Client: What is the starting design, and how does it sit?

Consultant: It is a 93-residue helical minibinder against a lipocalin-like domain-containing protein from Brachyspira hampsonii.

Target: MLKKLLITSLLFTALFTLSCEKLKEAAGTVTGSVTGIESTYAGTWNLDLNNSASQLASSTITINNDGSMVFNYVVGKKNITFASSEILKIGNMYVATHKETVTSTSSSQEVKYSLNMTFNTTVTPNTVEVTYNEGNETDGTYYKGTFIKQ

Starting binder: QHLLSKKEIKDEAEKAIEKAQDGSEDGKNAILRLIIKFAEMILENFKEIDKLLAKKDNDEETTTTITKYATQIEQLEAAAEQLAQLYQQLQQQ

The structures and outcomes here are all computed, not measured. The binder's second helix lies across the target's strands, with Leu32, Ile36, Ala39 and Leu43 facing them. Its third helix touches target Val30, Ile90 and Met93.

Client: In the first round, would mutating asparagine 29 to histidine and lysine 51 to glutamate strengthen the binder's grip?

Consultant: Yes, predicted binding strengthens, making this the incumbent, the best design so far. His29 keeps the contact with target Tyr142, where a ring may pack better, while position 51 makes no steady contact. The pose also shifts, so neither mutation earns sole credit.

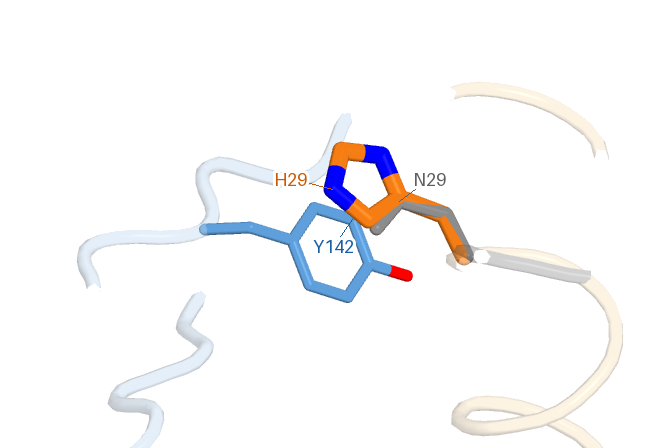
Asparagine 29 to histidine beside target Tyr142, with the old side chain gray, the new orange and the target blue. These views use one predicted model apiece and draw its polar contacts as dashes; the text goes by what most predictions agree on, which may be fewer bonds.

Client: If the incumbent carried leucine 32 to methionine and isoleucine 36 to methionine, would binding get stronger?

Consultant: No, it is predicted to weaken. Met36 reaches target Thr131 and Tyr142, but Met32 loses both, and the binder's hydrogen bonds to Tyr142 and Thr97 disappear. Branched leucine may fit this surface better than flexible methionine.

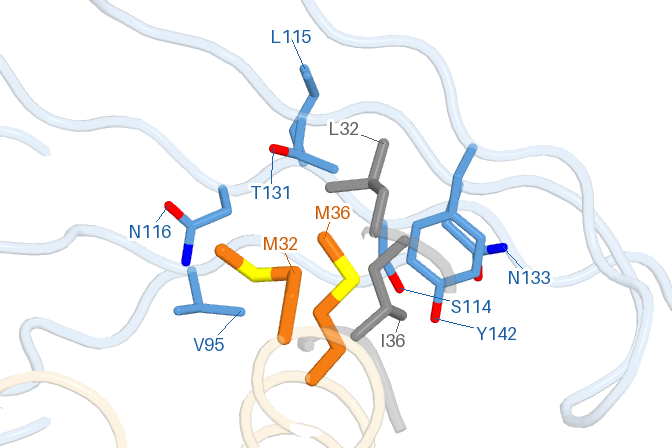
Leucine 32 to methionine and isoleucine 36 to methionine near target Asn116, Thr131 and Tyr142.

Client: How would you describe the impact of arginine 33 to glutamine and lysine 55 to arginine?

Consultant: Negligible, in the prediction. Gln33 preserves the hydrogen bond to target Tyr142 and adds one to Asn133, suggesting that positive charge is optional here. Position 55 stays off the interface.

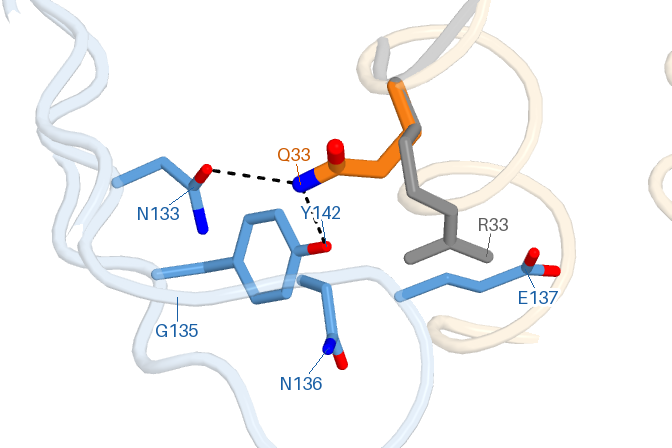
Arginine 33 to glutamine beside target Asn133 and Tyr142.

Client: Would phenylalanine 46 to isoleucine and glutamine 88 to aspartate tighten the grip?

Consultant: No, modelled binding stays roughly level. Position 46 stops packing against target Thr31 and Val34, and position 88 loses its hydrogen bond to Thr118. Neither interaction seems essential.

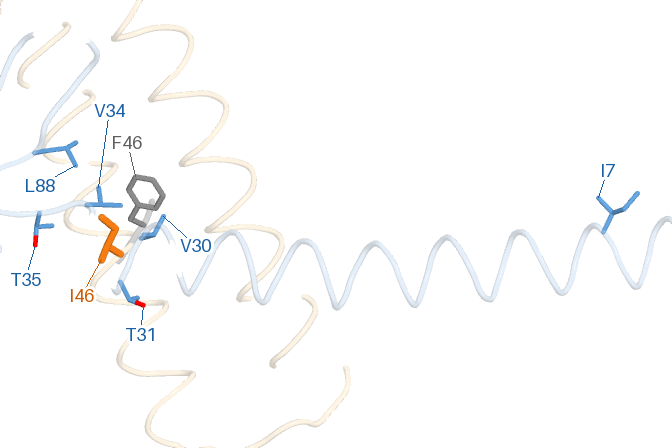
Phenylalanine 46 to isoleucine near target Val30, Thr31, Val34 and Thr35.

Client: With arginine 33 to glutamate, isoleucine 36 to serine, asparagine 58 to isoleucine and alanine 80 to arginine, would binding improve?

Consultant: No, predicted binding is far weaker, and the binder cannot be placed reliably. The original residues touch target Tyr142, Ser114 and Asn116, Cys20, and Ile90, respectively. Arginine may crowd Ile90, or serine leave a gap, but no cause is isolated.

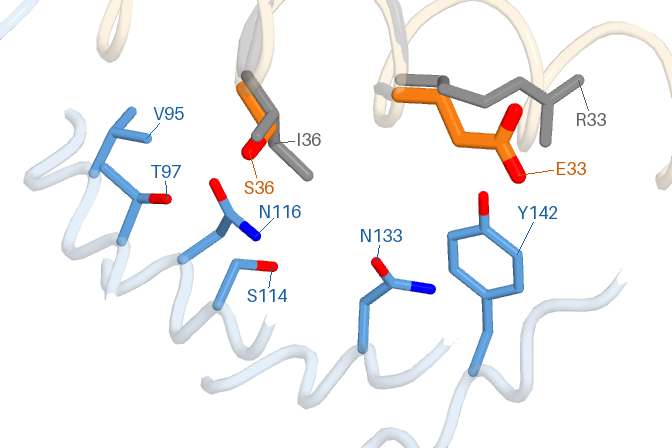
Isoleucine 36 to serine and arginine 33 to glutamate, overlaid on the earlier pose near target Ser114, Asn116 and Tyr142.

Client: What is the impact of isoleucine 42 to aspartate, isoleucine 66 to alanine, glutamate 81 to alanine and glutamine 88 to leucine?

Consultant: Little is predicted. Packing against target Leu88, Leu15 and Ile90 fades, while binder Leu88 and Ala84 settle against target Met93, perhaps compensating.

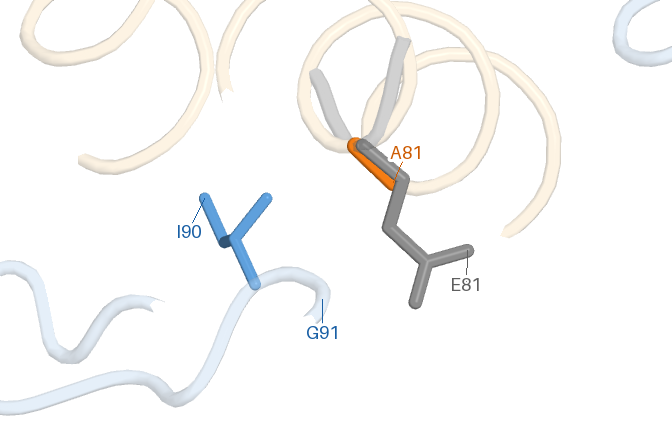
Glutamate 81 to alanine beside target Ile90 and Gly91.

Client: Would phenylalanine 46 to methionine, lysine 56 to aspartate, glutamate 74 to threonine and glutamate 81 to phenylalanine strengthen binding?

Consultant: No, the computed grip hardly changes. Met46, Thr74 and Phe81 swap partners for target Thr35, Leu11 and Gly91, while position 56 still only grazes Lys24. These positions appear adaptable.

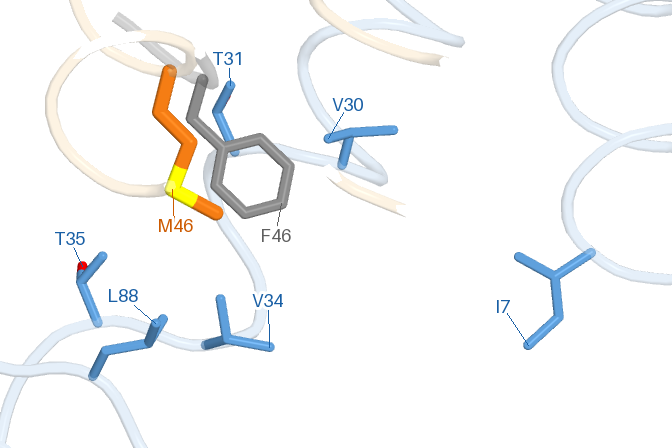
Phenylalanine 46 to methionine near target Thr31, Val34 and Thr35.

Client: If it carried isoleucine 36 to asparagine, phenylalanine 46 to isoleucine, alanine 70 to glutamate and glutamate 74 to alanine, would it bind better?

Consultant: Yes, binding is predicted to get stronger, and this becomes the incumbent. Asn36 trades packing against target Ser114 and Asn116 for contact with Val95 and a hydrogen bond to Asn116, a plausible fit for this partly polar surface. As the pose shifts, Glu70 and Ile73 meet target Val30, while Ile46 and Ala74 make only glancing contact. The gain belongs to the set.

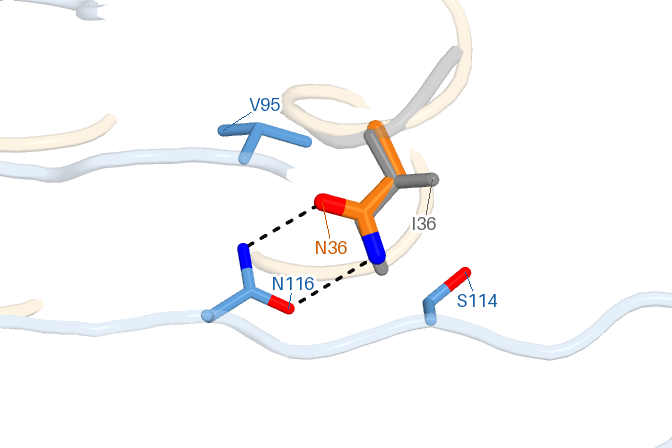
Isoleucine 36 to asparagine beside target Val95, Ser114 and Asn116.

Client: How would you rate lysine 6 to glutamate, glutamine 21 to lysine, histidine 29 to tyrosine and asparagine 36 to isoleucine?

Consultant: About neutral, by prediction. Glu6 gains target Leu23 and Lys24, Lys21 loses Lys4 and Thr8, and Tyr29 keeps Tyr142. Ile36 gives up the hydrogen bond to target Asn116 but resumes its old packing, so asparagine looks optional.

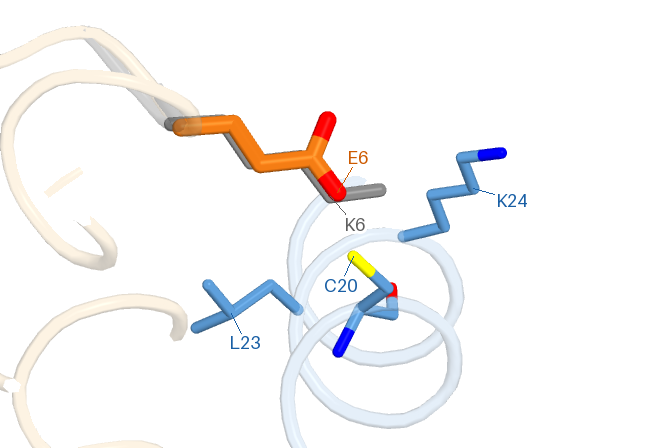
Lysine 6 to glutamate near target Leu23 and Lys24.

Client: Would isoleucine 17 to threonine and glutamate 77 to leucine improve the hold?

Consultant: No, the predicted hold is similar. Thr17 lets go of target Thr8 and Leu11, while Leu77 gains Val30. One hydrophobic contact may offset another.

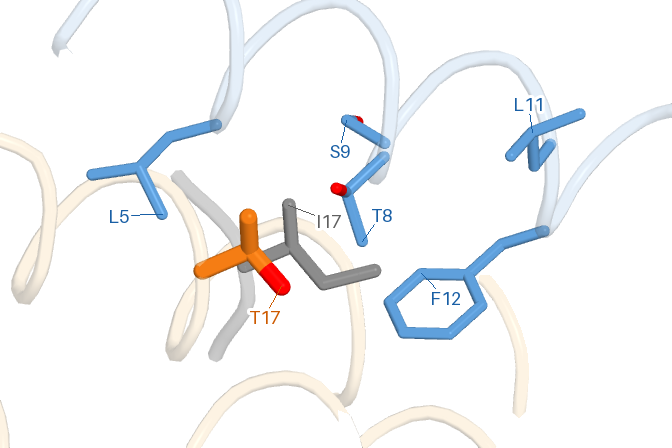
Isoleucine 17 to threonine near target Leu5, Thr8, Leu11 and Phe12.

Client: With lysine 10 to arginine, aspartate 22 to tyrosine, arginine 33 to alanine and alanine 79 to glutamate, would binding get stronger?

Consultant: No, it is expected to weaken. Arg10 and Glu79 gain target Leu15, and position 22 stays clear. But Ala33 cannot hydrogen-bond to target Tyr142, and binder Ile73 leaves Val30; either loss could contribute.

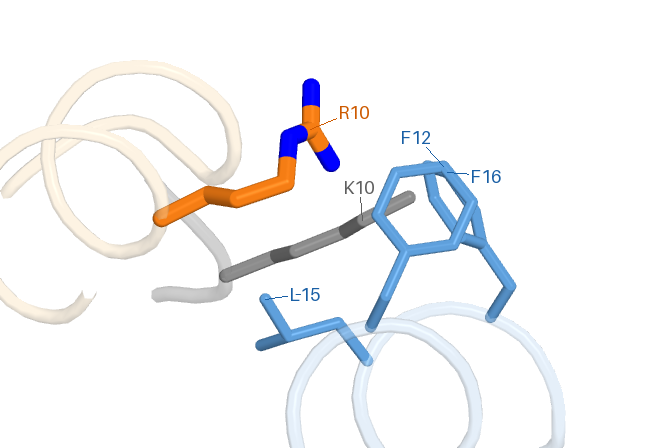
Lysine 10 to arginine beside target Phe12, Leu15 and Phe16.

Client: What impact would glutamate 14 to aspartate and glutamine 21 to lysine have?

Consultant: Negligible, the prediction says. Shorter Asp14 loses target Phe12, and Lys21 drops the hydrogen bonds to Lys4 and Thr8. These first-helix contacts seem dispensable.

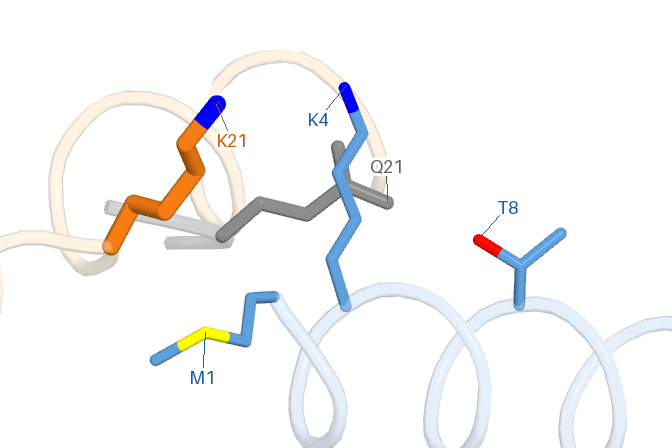
Glutamine 21 to lysine near target Lys4 and Thr8.

Client: Would glutamine 21 to lysine with glutamine 88 to asparagine strengthen the grip?

Consultant: No, modelled binding stays about the same. Lys21 again releases target Lys4 and Thr8, while Asn88 gains a hydrogen bond to Thr118. These polar contacts apparently count for little.

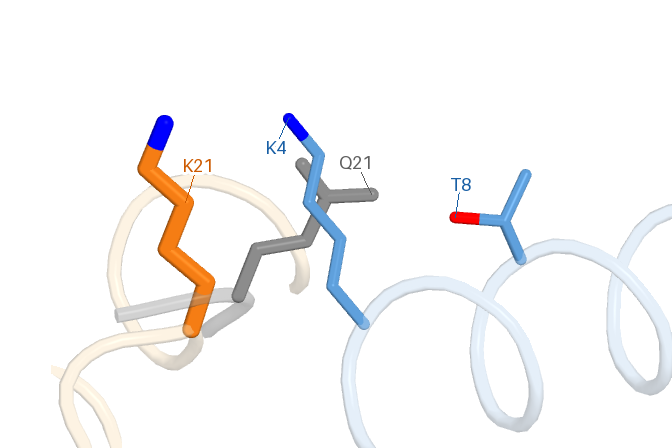
Glutamine 21 to lysine beside target Lys4 and Thr8.

Client: If it carried aspartate 22 to arginine, leucine 43 to serine, alanine 84 to methionine and glutamate 70 to methionine, would binding improve?

Consultant: No, predicted binding weakens. Arg22 makes no steady contact, and the methionines add target Ile90 and Ala27. Ser43 replaces packing against target Glu86 and Leu88 with a hydrogen bond to the Ser85 backbone. That may be a poor trade, though the binder's first helix also loses contacts.

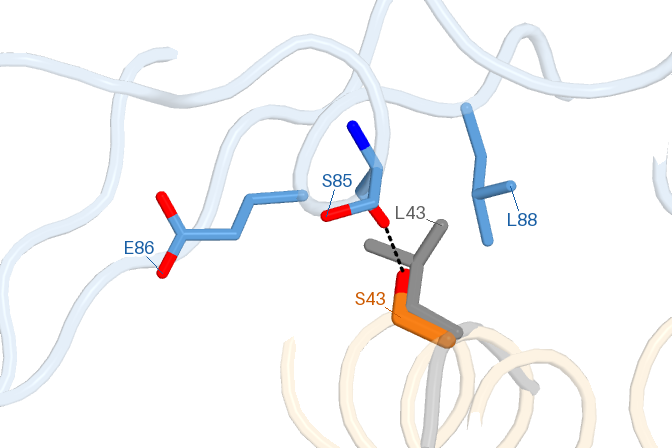
Leucine 43 to serine near target Ser85, Glu86 and Leu88.

Client: How would you describe the impact of glutamate 14 to aspartate and glutamate 77 to leucine?

Consultant: Minimal, as computed. Asp14 loosens from target Phe12, and Leu77 merely brushes Val30, Ile90 and their neighbors, probably too lightly to help.

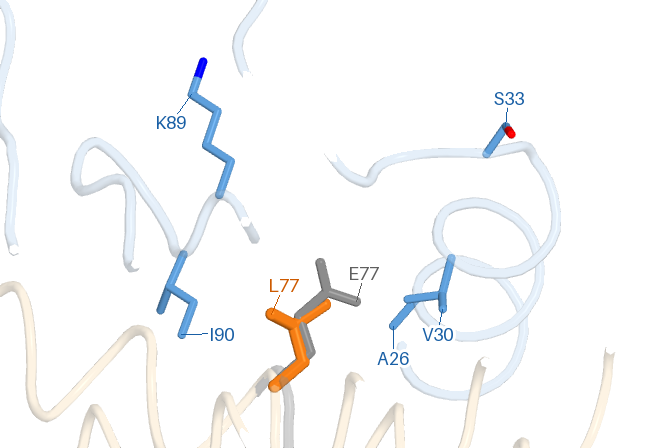
Glutamate 77 to leucine near target Ala26, Val30, Lys89 and Ile90.

Client: Would glutamine 82 to arginine and leucine 83 to alanine strengthen binding?

Consultant: No, the predicted grip weakens. Arg82 keeps target Leu11 and adds Leu10, while position 83 skims Leu11 either way. Binder Ile73 loses target Val30, but so it does in a neutral round, so the contacts leave this unexplained.

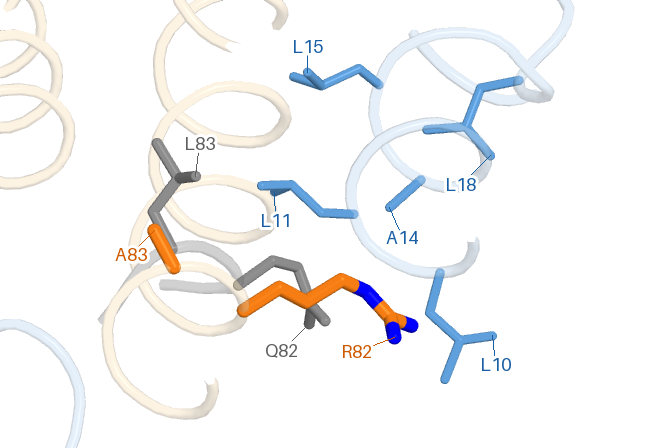
Glutamine 82 to arginine and leucine 83 to alanine near target Leu10 and Leu11.

Client: Which design is best overall?

Consultant: The round-eight incumbent, carrying His29, Asn36, Ile46, Glu51, Glu70 and Ala74. It has a confidently modelled interface and stronger predicted binding than the start.

Final binder: QHLLSKKEIKDEAEKAIEKAQDGSEDGKHAILRLINKFAEMILENIKEIDELLAKKDNDEETTTTITKYETQIAQLEAAAEQLAQLYQQLQQQ

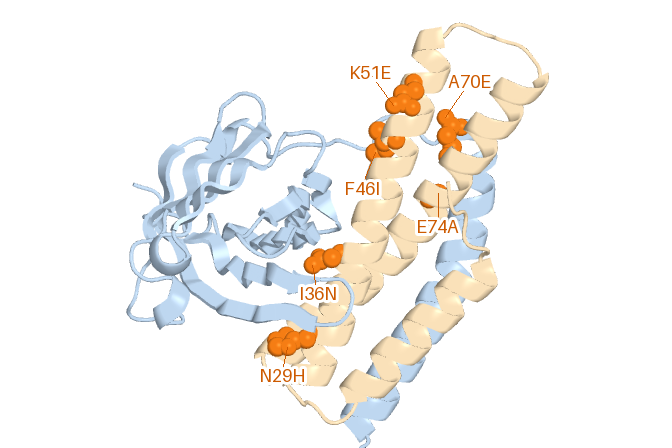
The final complex, with the target pale blue, the binder pale orange and the changed side chains as orange spheres.

Client: What does this target want from a binder?

Consultant: Mostly grouped mutations make single-position advice tentative. The predictions favor a second helix laid across the strands: a ring at 29 and arginine or glutamine at 33 for target Tyr142, leucine at 32, asparagine or isoleucine at 36 for Asn116, and leucine at 43 for Leu88. On the third helix, they favor keeping Glu70 and Ile73 against target Val30, and small Ala80 against Ile90.

Binder positions 14, 21, 46, 77, 81 and 88 look tolerant. The predictions argue against paired methionines at 32 and 36, against Arg82 with Ala83, and against combinations containing alanine or glutamate at 33, serine at 36 or 43, or arginine at 80.